The target was a KTSC domain-containing protein from Methanoculleus.

Target sequence: MSRRAGYIQRYRSYAYDSRGYSCQIVEVTIHGIRYGIRDGELRRALAGRGHARVEALRQDWRQYLDGTVGYANRSKSGRALVIDLAPGRRYSIAAESLRAVLSRKRSYASVIEVAPRPQKPGSTMQQTLAGIA

Starting minibinder sequence: GPPGMTRAEILEEAAFIRTIMADNLSYIADHRRQIAKTRAAAARRGGRLSPEDRRFIRFLRHQIRNYRDGYEDLRRERRAVLA

The two are predicted to dock like this:
Amino acid sequence: MSRRAGYIQRYRSYAYDSRGYSCQIVEVTIHGIRYGIRDGELRRALAGRGHARVEALRQDWRQYLDGTVGYANRSKSGRALVIDLAPGRRYSIAAESLRAVLSRKRSYASVIEVAPRPQKPGSTMQQTLAGIA
Amino acid sequence: GPPGMTRAEILEEAAFIRTIMADNLSYIADHRRQIAKTRAAAARRGGRLSPEDRRFIRFLRHQIRNYRDGYEDLRRERRAVLA
Repeated sequence: MSRRAGYIQRYRSYAYDSRGYSCQIVEVTIHGIRYGIRDGELRRALAGRGHARVEALRQDWRQYLDGTVGYANRSKSGRALVIDLAPGRRYSIAAESLRAVLSRKRSYASVIEVAPRPQKPGSTMQQTLAGIA
Repeated sequence: GPPGMTRAEILEEAAFIRTIMADNLSYIADHRRQIAKTRAAAARRGGRLSPEDRRFIRFLRHQIRNYRDGYEDLRRERRAVLA
């Protein structure tokens, strides 16, 4: 598909947090860049219980979470997990596919780039960070 | 193959899985390189791996296993898509 931007795989991954403790993450790859989402946050977001942080992964001497670069939220319909990165960059993962990956029924789920909604000329809708905070 | 998919859709899905498999191999290579780099740095200090170096290498080996297991799962899924 022309809009496939990335994927999530079923395997458990780990990164150090800012305090130096190891935490379990799910790696999300989007346009060839790996991001981390803490497993507990992802599961709560998929259940509709708040957002999950999408965090940069850095691998110098070790793999660690290097700051929040976006947010993941369940869609209003509950049919997708929506990832918002950088202004105007929006992605979606079918909730059923993601649940299948997390329950080990599938090896991966696709991350699809979502076109921004049309806006009137001269306006910019900045809803992701304000809505999450 | 999966029911209801055209031949073109099957080939596209198989190709996408192949890209994930290739990424996993690249991640494995990167992690092996980091292990080698950590060992070489310790050797230049004339020494044994520090406890922190040992924890880091253990973590990298765990990640390599994860990417390898993922690769094998994807290989099986790709084979099933093409069947």

All structures and effects described here were computed, and none rests on a binding measurement.

The first mutant combined I17M in the binder's first helix with E52S and F56L in its second. Ile17 had rested on target Tyr108, Glu52 on target Trp61, and Phe56 on target Trp61 and Arg62. The mutant ranked better and became the working design. Met17 and Leu56 kept their predecessors' partners, while Ser52 made no lasting contact. Binder Gln34 gained packing on target Trp61 and binder Tyr67 a hydrogen bond to target Gln63, although binder Tyr27 lost its bond to target Tyr7. Smaller side chains may have eased the fit around Trp61, but no substitution could be credited alone.

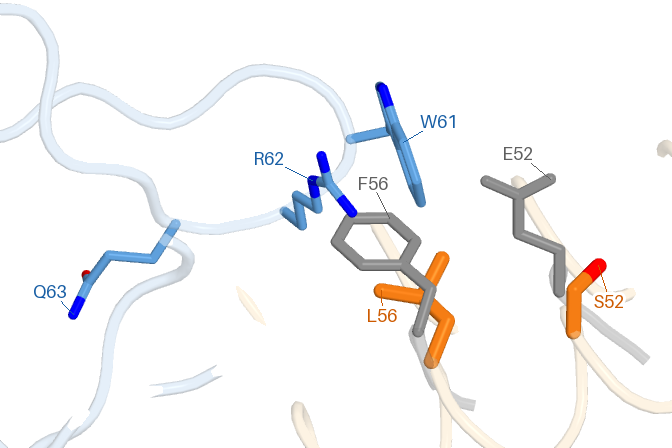
F56L and E52S near target Trp61, Arg62 and Gln63, with old side chains in gray, new ones in orange and target residues in blue. These views use one predicted model apiece and draw its polar contacts as dashes; only those that persist from model to model count as bonds in the text.

Y27S, L56Y and Q63P came next. Binder Tyr27 had lain against target Arg34, Leu56 against target Trp61 and Arg62, and binder Gln63 had hydrogen-bonded to target Ser13 and the Tyr14 backbone. Predicted binding was weaker. Tyr56 added a bond to the target's Trp61 backbone, but Ser27 hardly reached the target and Pro63 lost hold of it. Proline cannot replace glutamine's hydrogen bonds and probably also strained the helix.

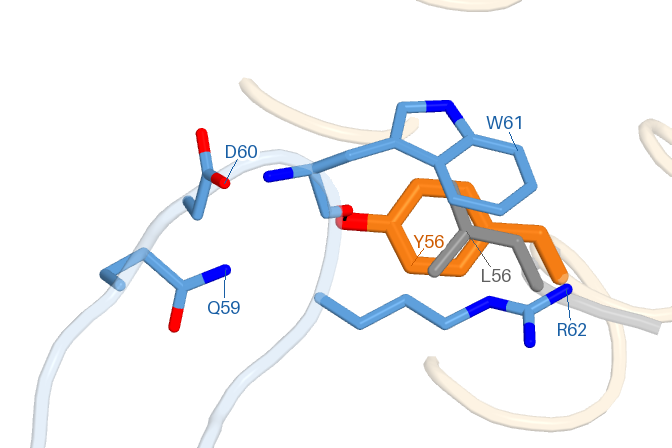
L56Y beside target Gln59, Asp60, Trp61 and Arg62.

F16E and G70A altered a phenylalanine that packed on target Arg4, Tyr7 and Tyr108 and a glycine with no steady contact. This mutant ranked worse. Glu16 formed a salt bridge with target Arg4 and a hydrogen bond to target Ser110 but left Tyr7, while Ala70 met target Tyr11. The new polar contacts may not have repaid the loss of a ring among the tyrosines.

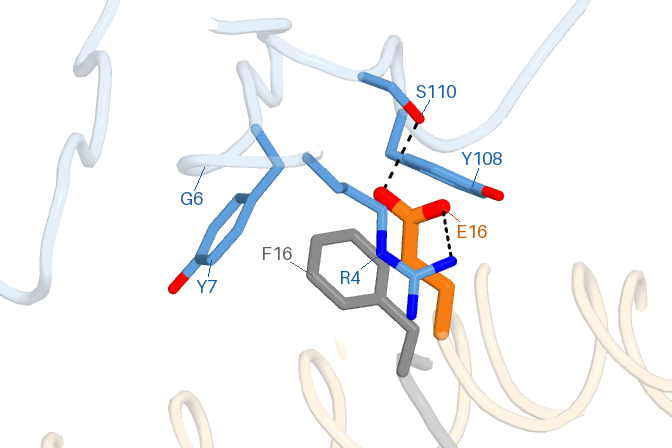
F16E among target Arg4, Gly6, Tyr7, Tyr108 and Ser110.

In the I20G and N24L mutant, the replaced isoleucine had packed on target Tyr7, Gln9 and Tyr108, and the asparagine had hydrogen-bonded to Gln9. The ranking hardly moved, and the working design was retained. Gly20 only grazed the target, whereas Leu24 settled against target Tyr11. That new hydrophobic contact may have offset the losses.

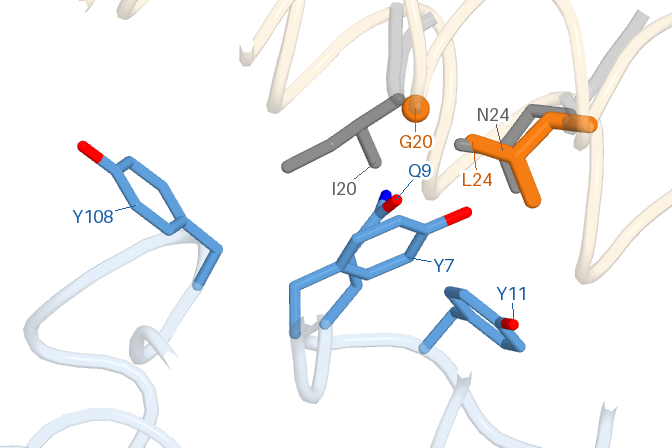
I20G and N24L with target Tyr7, Gln9, Tyr11 and Tyr108.

E13S, D30Y and D69T were made together. Binder Glu13 had held a salt bridge to target Arg4 and a hydrogen bond to target Tyr108; Asp30 had brushed target Gln59, and Asp69 had no stable partner. The result was weaker predicted binding. Tyr30 packed on target Gln59 and bonded to the Asp60 backbone, and Thr69 stayed unengaged. Short, uncharged Ser13 kept neither glutamate interaction, which was the likeliest cost.

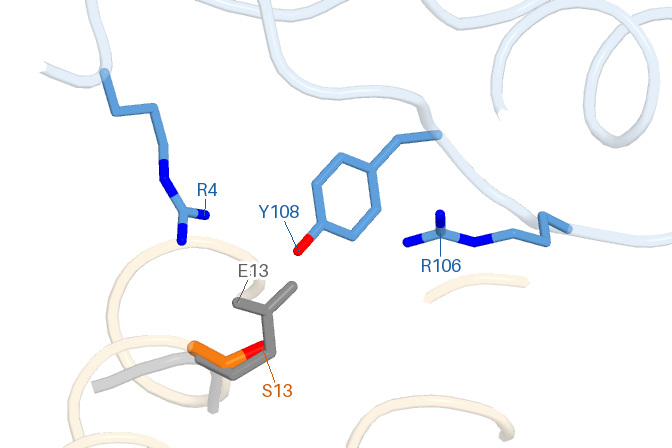
E13S near target Arg4, Arg106 and Tyr108.

H62G, Q63F and L74R all fell in the second helix. His62 had packed on target Tyr14, binder Gln63 had bonded to the target's Ser13–Tyr14 strand, and Leu74 had touched target Ser107 and Tyr108. The mutant ranked far worse. Arg74 hydrogen-bonded to Ser107 and stayed on Tyr108, but Gly62 made no steady contact and Phe63 merely leaned on Ser13. Losing both packing and hydrogen bonds along this strand probably accounted for much of the drop.

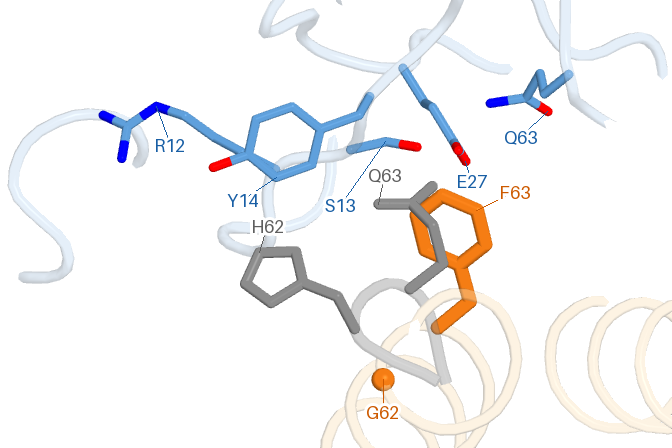
Q63F and H62G facing target Arg12, Ser13, Tyr14, Glu27 and Gln63.

I20F and L60T replaced the isoleucine against target Tyr7, Gln9 and Tyr108 and a leucine at the fringe of target Trp61. Predicted binding fell sharply. Phe20 kept both tyrosines but not Gln9, Thr60 had no lasting partner, and binder Phe59 came off target Gln63. These modest changes did not explain so large an effect, though a crowded ring or threonine's low helix propensity could have contributed.

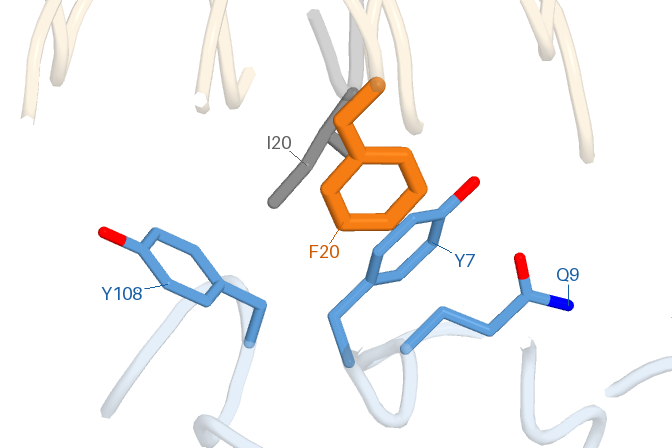
I20F against target Tyr7, Gln9 and Tyr108.

D69N and D73Y removed the acidic groups of binder Asp69, which had no steady contact, and Asp73, which formed a salt bridge with target Arg10. The mutant ranked about level with the working design and was not adopted. Asn69 remained free, and Tyr73 only skimmed target Ser107. The salt bridge thus appeared dispensable, as exposed ion pairs often are.

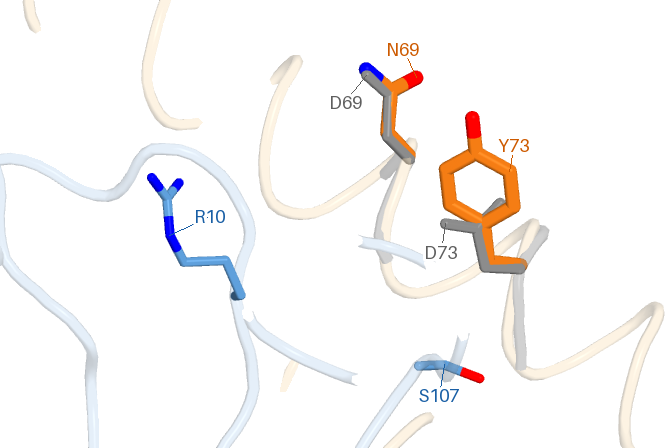
D73Y and D69N near target Arg10 and Ser107.

Another mutant carried F16Q, H31S and F59Y. Binder Phe16 had covered target Arg4, Tyr7 and Tyr108, His31 had lightly touched target Gln59 and Gln63, and Phe59 had packed on target Tyr14, Ala15, Tyr16 and Gln63. It ranked much worse. Gln16 bonded to the target's Gly6 backbone but, like Glu16, left Tyr7, and Ser31 lost contact. Tyr59 gave up Ala15 and Tyr16 and bonded to the Tyr14 backbone, while binder Gln63 lost its bonds to that strand. The added hydroxyl may have competed with the glutamine.

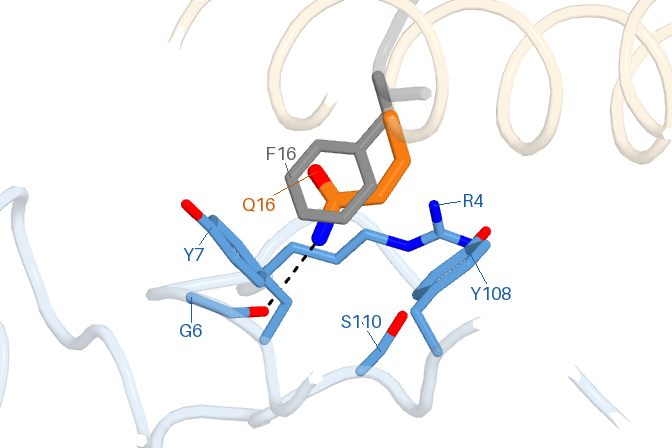
F16Q among target Arg4, Gly6, Tyr7, Tyr108 and Ser110.

H31F and L60M changed marginal contacts, those of binder His31 with target Gln59 and Gln63 and of Leu60 with target Trp61. Predicted binding was essentially unchanged, so the working design stood. Phe31 packed on both glutamines, and Met60 remained peripheral. A nonpolar ring presumably gained little from covering polar amides.

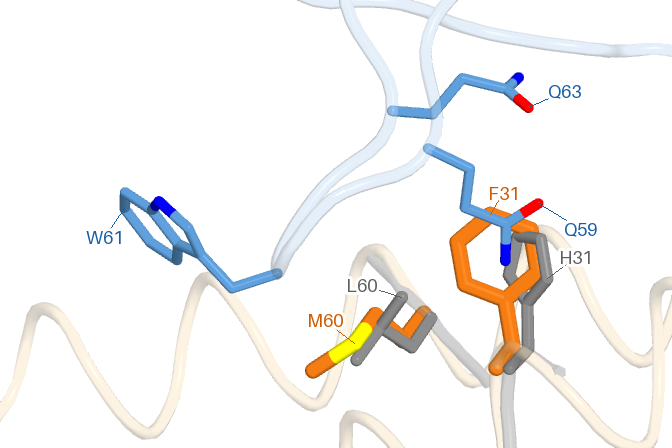
H31F and L60M with target Gln59, Trp61 and Gln63.

E13D, Q34L and F59M affected the binder's glutamate link to target Arg4 and Tyr108, its glutamine on target Trp61, and its phenylalanine on target Tyr14–Tyr16 and Gln63. The combination ranked worse. Asp13 kept the salt bridge but not the bond to Tyr108, Leu34 shifted to target Gln59, and Met59 made only glancing contacts. Glutamate's reach and phenylalanine's flat face may both have been missed.

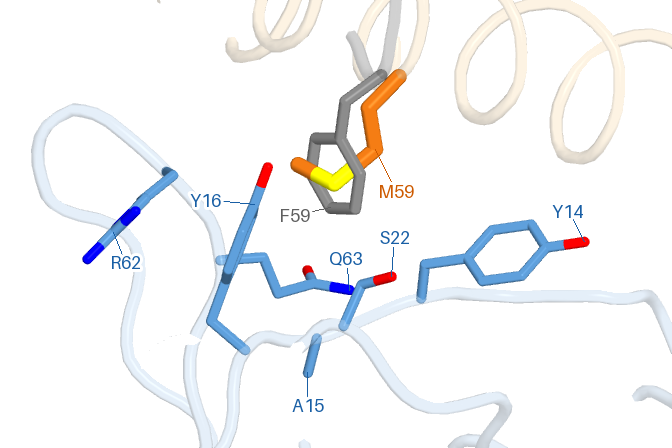
F59M near target Tyr14, Ala15, Tyr16, Ser22, Arg62 and Gln63.

I20V, Q63I and L74G were then combined. Ile20 had contacted target Tyr7, Gln9 and Tyr108, binder Gln63 target Ser13 and Tyr14, and Leu74 target Ser107 and Tyr108. Much weaker binding was predicted. Val20 retained only Tyr7, Ile63 packed on Tyr14 without hydrogen bonds, and Gly74 scarcely met Ser107. The lost glutamine bonds were again a likely cause, perhaps compounded by thinner packing around Tyr108.

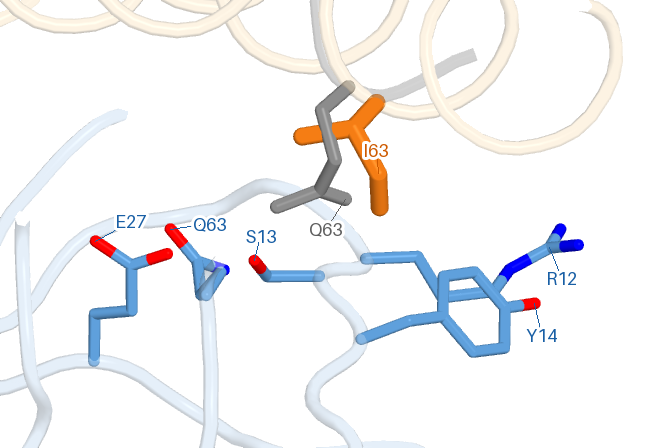
Q63I facing target Arg12, Ser13, Tyr14, Glu27 and Gln63.

H31Q and L74V replaced the histidine that brushed target Gln59 and Gln63 and the leucine on target Ser107 and Tyr108. Predicted binding was stronger, and this mutant became the working design. Gln31 hydrogen-bonded to target Gln59, while Val74 only lightly touched target Gln9 and Ser107. Binder Lys37 and Phe59 gained packing on target Trp61 and Arg62, respectively, and the binder's Gly70 backbone bonded to Gln9. The amide pairing and a closer approach allowed by valine were both plausible causes, but were not tested separately.

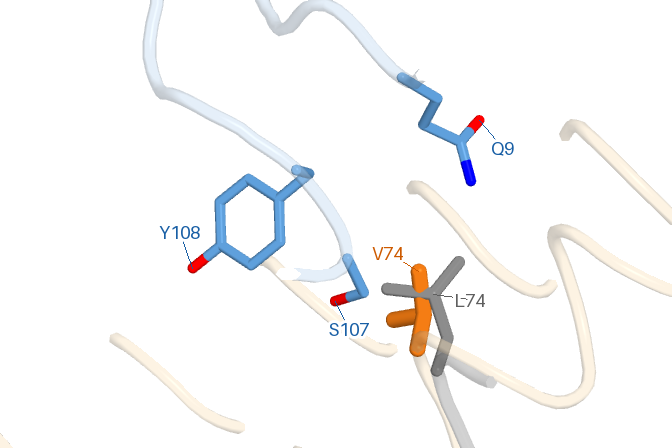
L74V beside target Gln9, Ser107 and Tyr108.

With E13W and D73L, the substitutions fell on Glu13, still bound to target Arg4 and Tyr108, and Asp73, now resting on target Ser107. The ranking was far worse. Trp13 barely reached Arg4, Leu73 grazed target Arg10 and Ser107, and binder Glu77 lost its bond to the Ser107 backbone. Since Asp73 had been replaced earlier with little effect, the loss of Glu13 was the more probable cause.

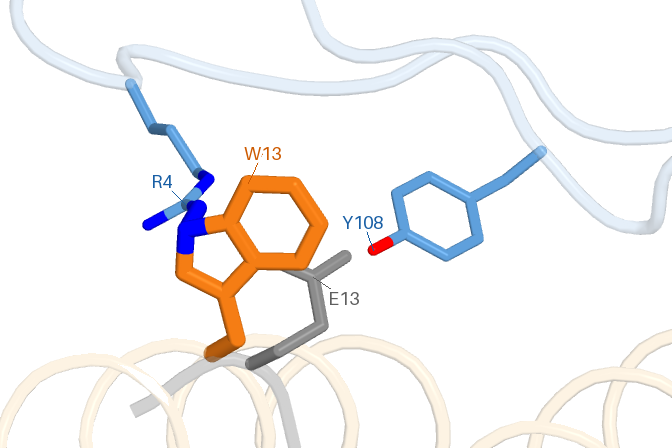
E13W near target Arg4 and Tyr108.

L56I and E77D were conservative changes to the leucine on target Trp61 and Arg62 and the glutamate that paired with target Arg106 and hydrogen-bonded to Ser107. No clear change in predicted binding followed, and neither was kept. Ile56 preserved the packing; Asp77 lost the salt bridge but still bonded to the side chain and backbone of Ser107. Those bonds seemed to matter more than the ion pair.

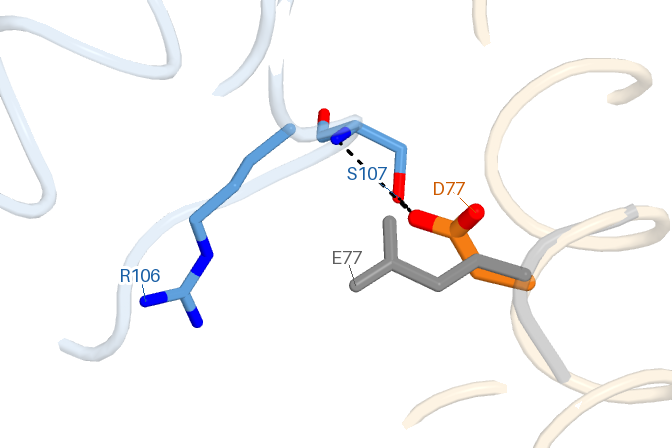
E77D with target Arg106 and Ser107.

I20L, Q31L and E77A altered the isoleucine on target Tyr7 and Tyr108, the glutamine bonded to target Gln59, and the glutamate holding target Arg106 and Ser107. This mutant ranked far below the working design. Leu20 kept both tyrosines and added target Gln9, but Leu31 and Ala77 made no hydrogen bonds, and binder Gln34 and Lys37 left target Trp61. Losing polar anchors at opposite ends of the interface probably loosened it.

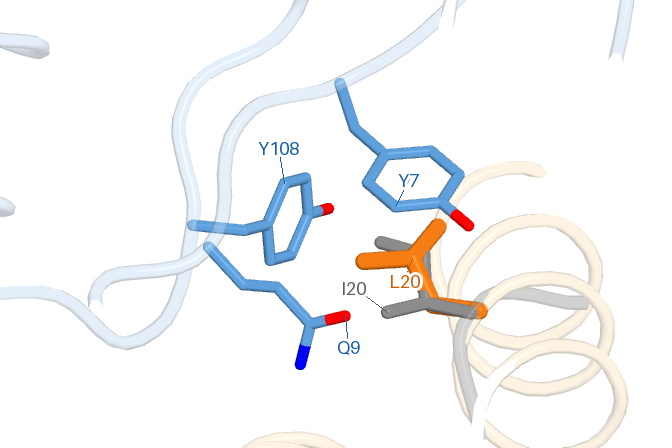
I20L against target Tyr7, Gln9 and Tyr108.

I20L was also combined with Q31E and E77T, again replacing the binder's isoleucine on the target tyrosines and its links to target Gln59, Arg106 and Ser107. Predicted binding was weaker than for the working design. Leu20 packed as before, Glu31 kept the bond to Gln59, and Thr77 bonded to Ser107 but lost its backbone and Arg106. The milder decline than with Leu31 and Ala77 suggested that hydrogen bonding at these positions helped, although a cost from Leu20 could not be excluded.

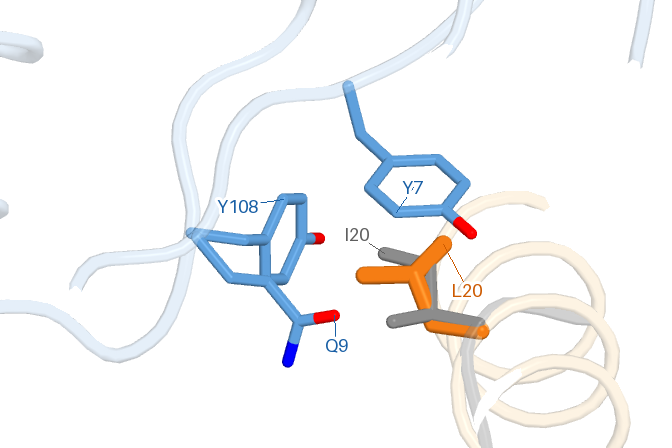
I20L shown with target Tyr7, Gln9 and Tyr108.

The best design overall carried I17M, H31Q, E52S, F56L and L74V. It ranked better than the starting design, and its interface was predicted with confidence.

Final sequence: GPPGMTRAEILEEAAFMRTIMADNLSYIADQRRQIAKTRAAAARRGGRLSPSDRRLIRFLRHQIRNYRDGYEDVRRERRAVLA

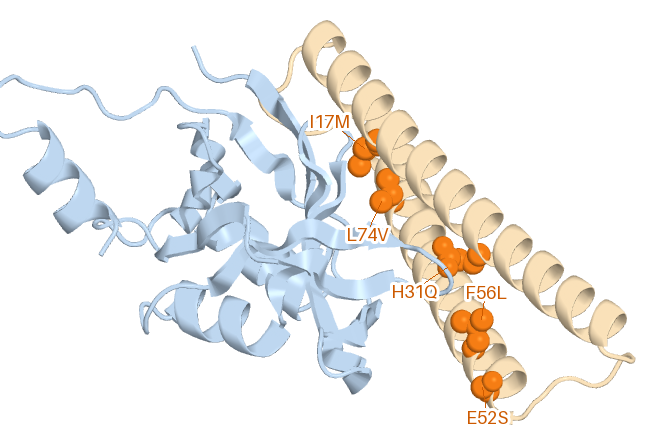
The final complex, with the target in pale blue, the binder in pale orange and side chains that differ from the start as orange spheres.

Because substitutions were always made in groups, preferences at single positions remained inferences. Around target Arg4, Tyr7 and Tyr108, the predictions favored a long acidic side chain at binder position 13 and phenylalanine at 16, with Met17 and Ile20 alongside. Along target Ser13–Tyr16, they favored Phe59 for packing and glutamine at binder position 63 for hydrogen bonds, with His62 retained. Target Gln59 was best matched by binder Gln31, target Trp61 and Arg62 by leucine or isoleucine at 56, and target Ser107 by glutamate or aspartate at 77, with valine nearby at 74. The aspartates at binder positions 69 and 73 appeared replaceable. The changes to avoid, on these predictions, were shortening or neutralizing binder Glu13, making position 16 polar, replacing Phe59, and putting nonpolar residues at 63 or 77.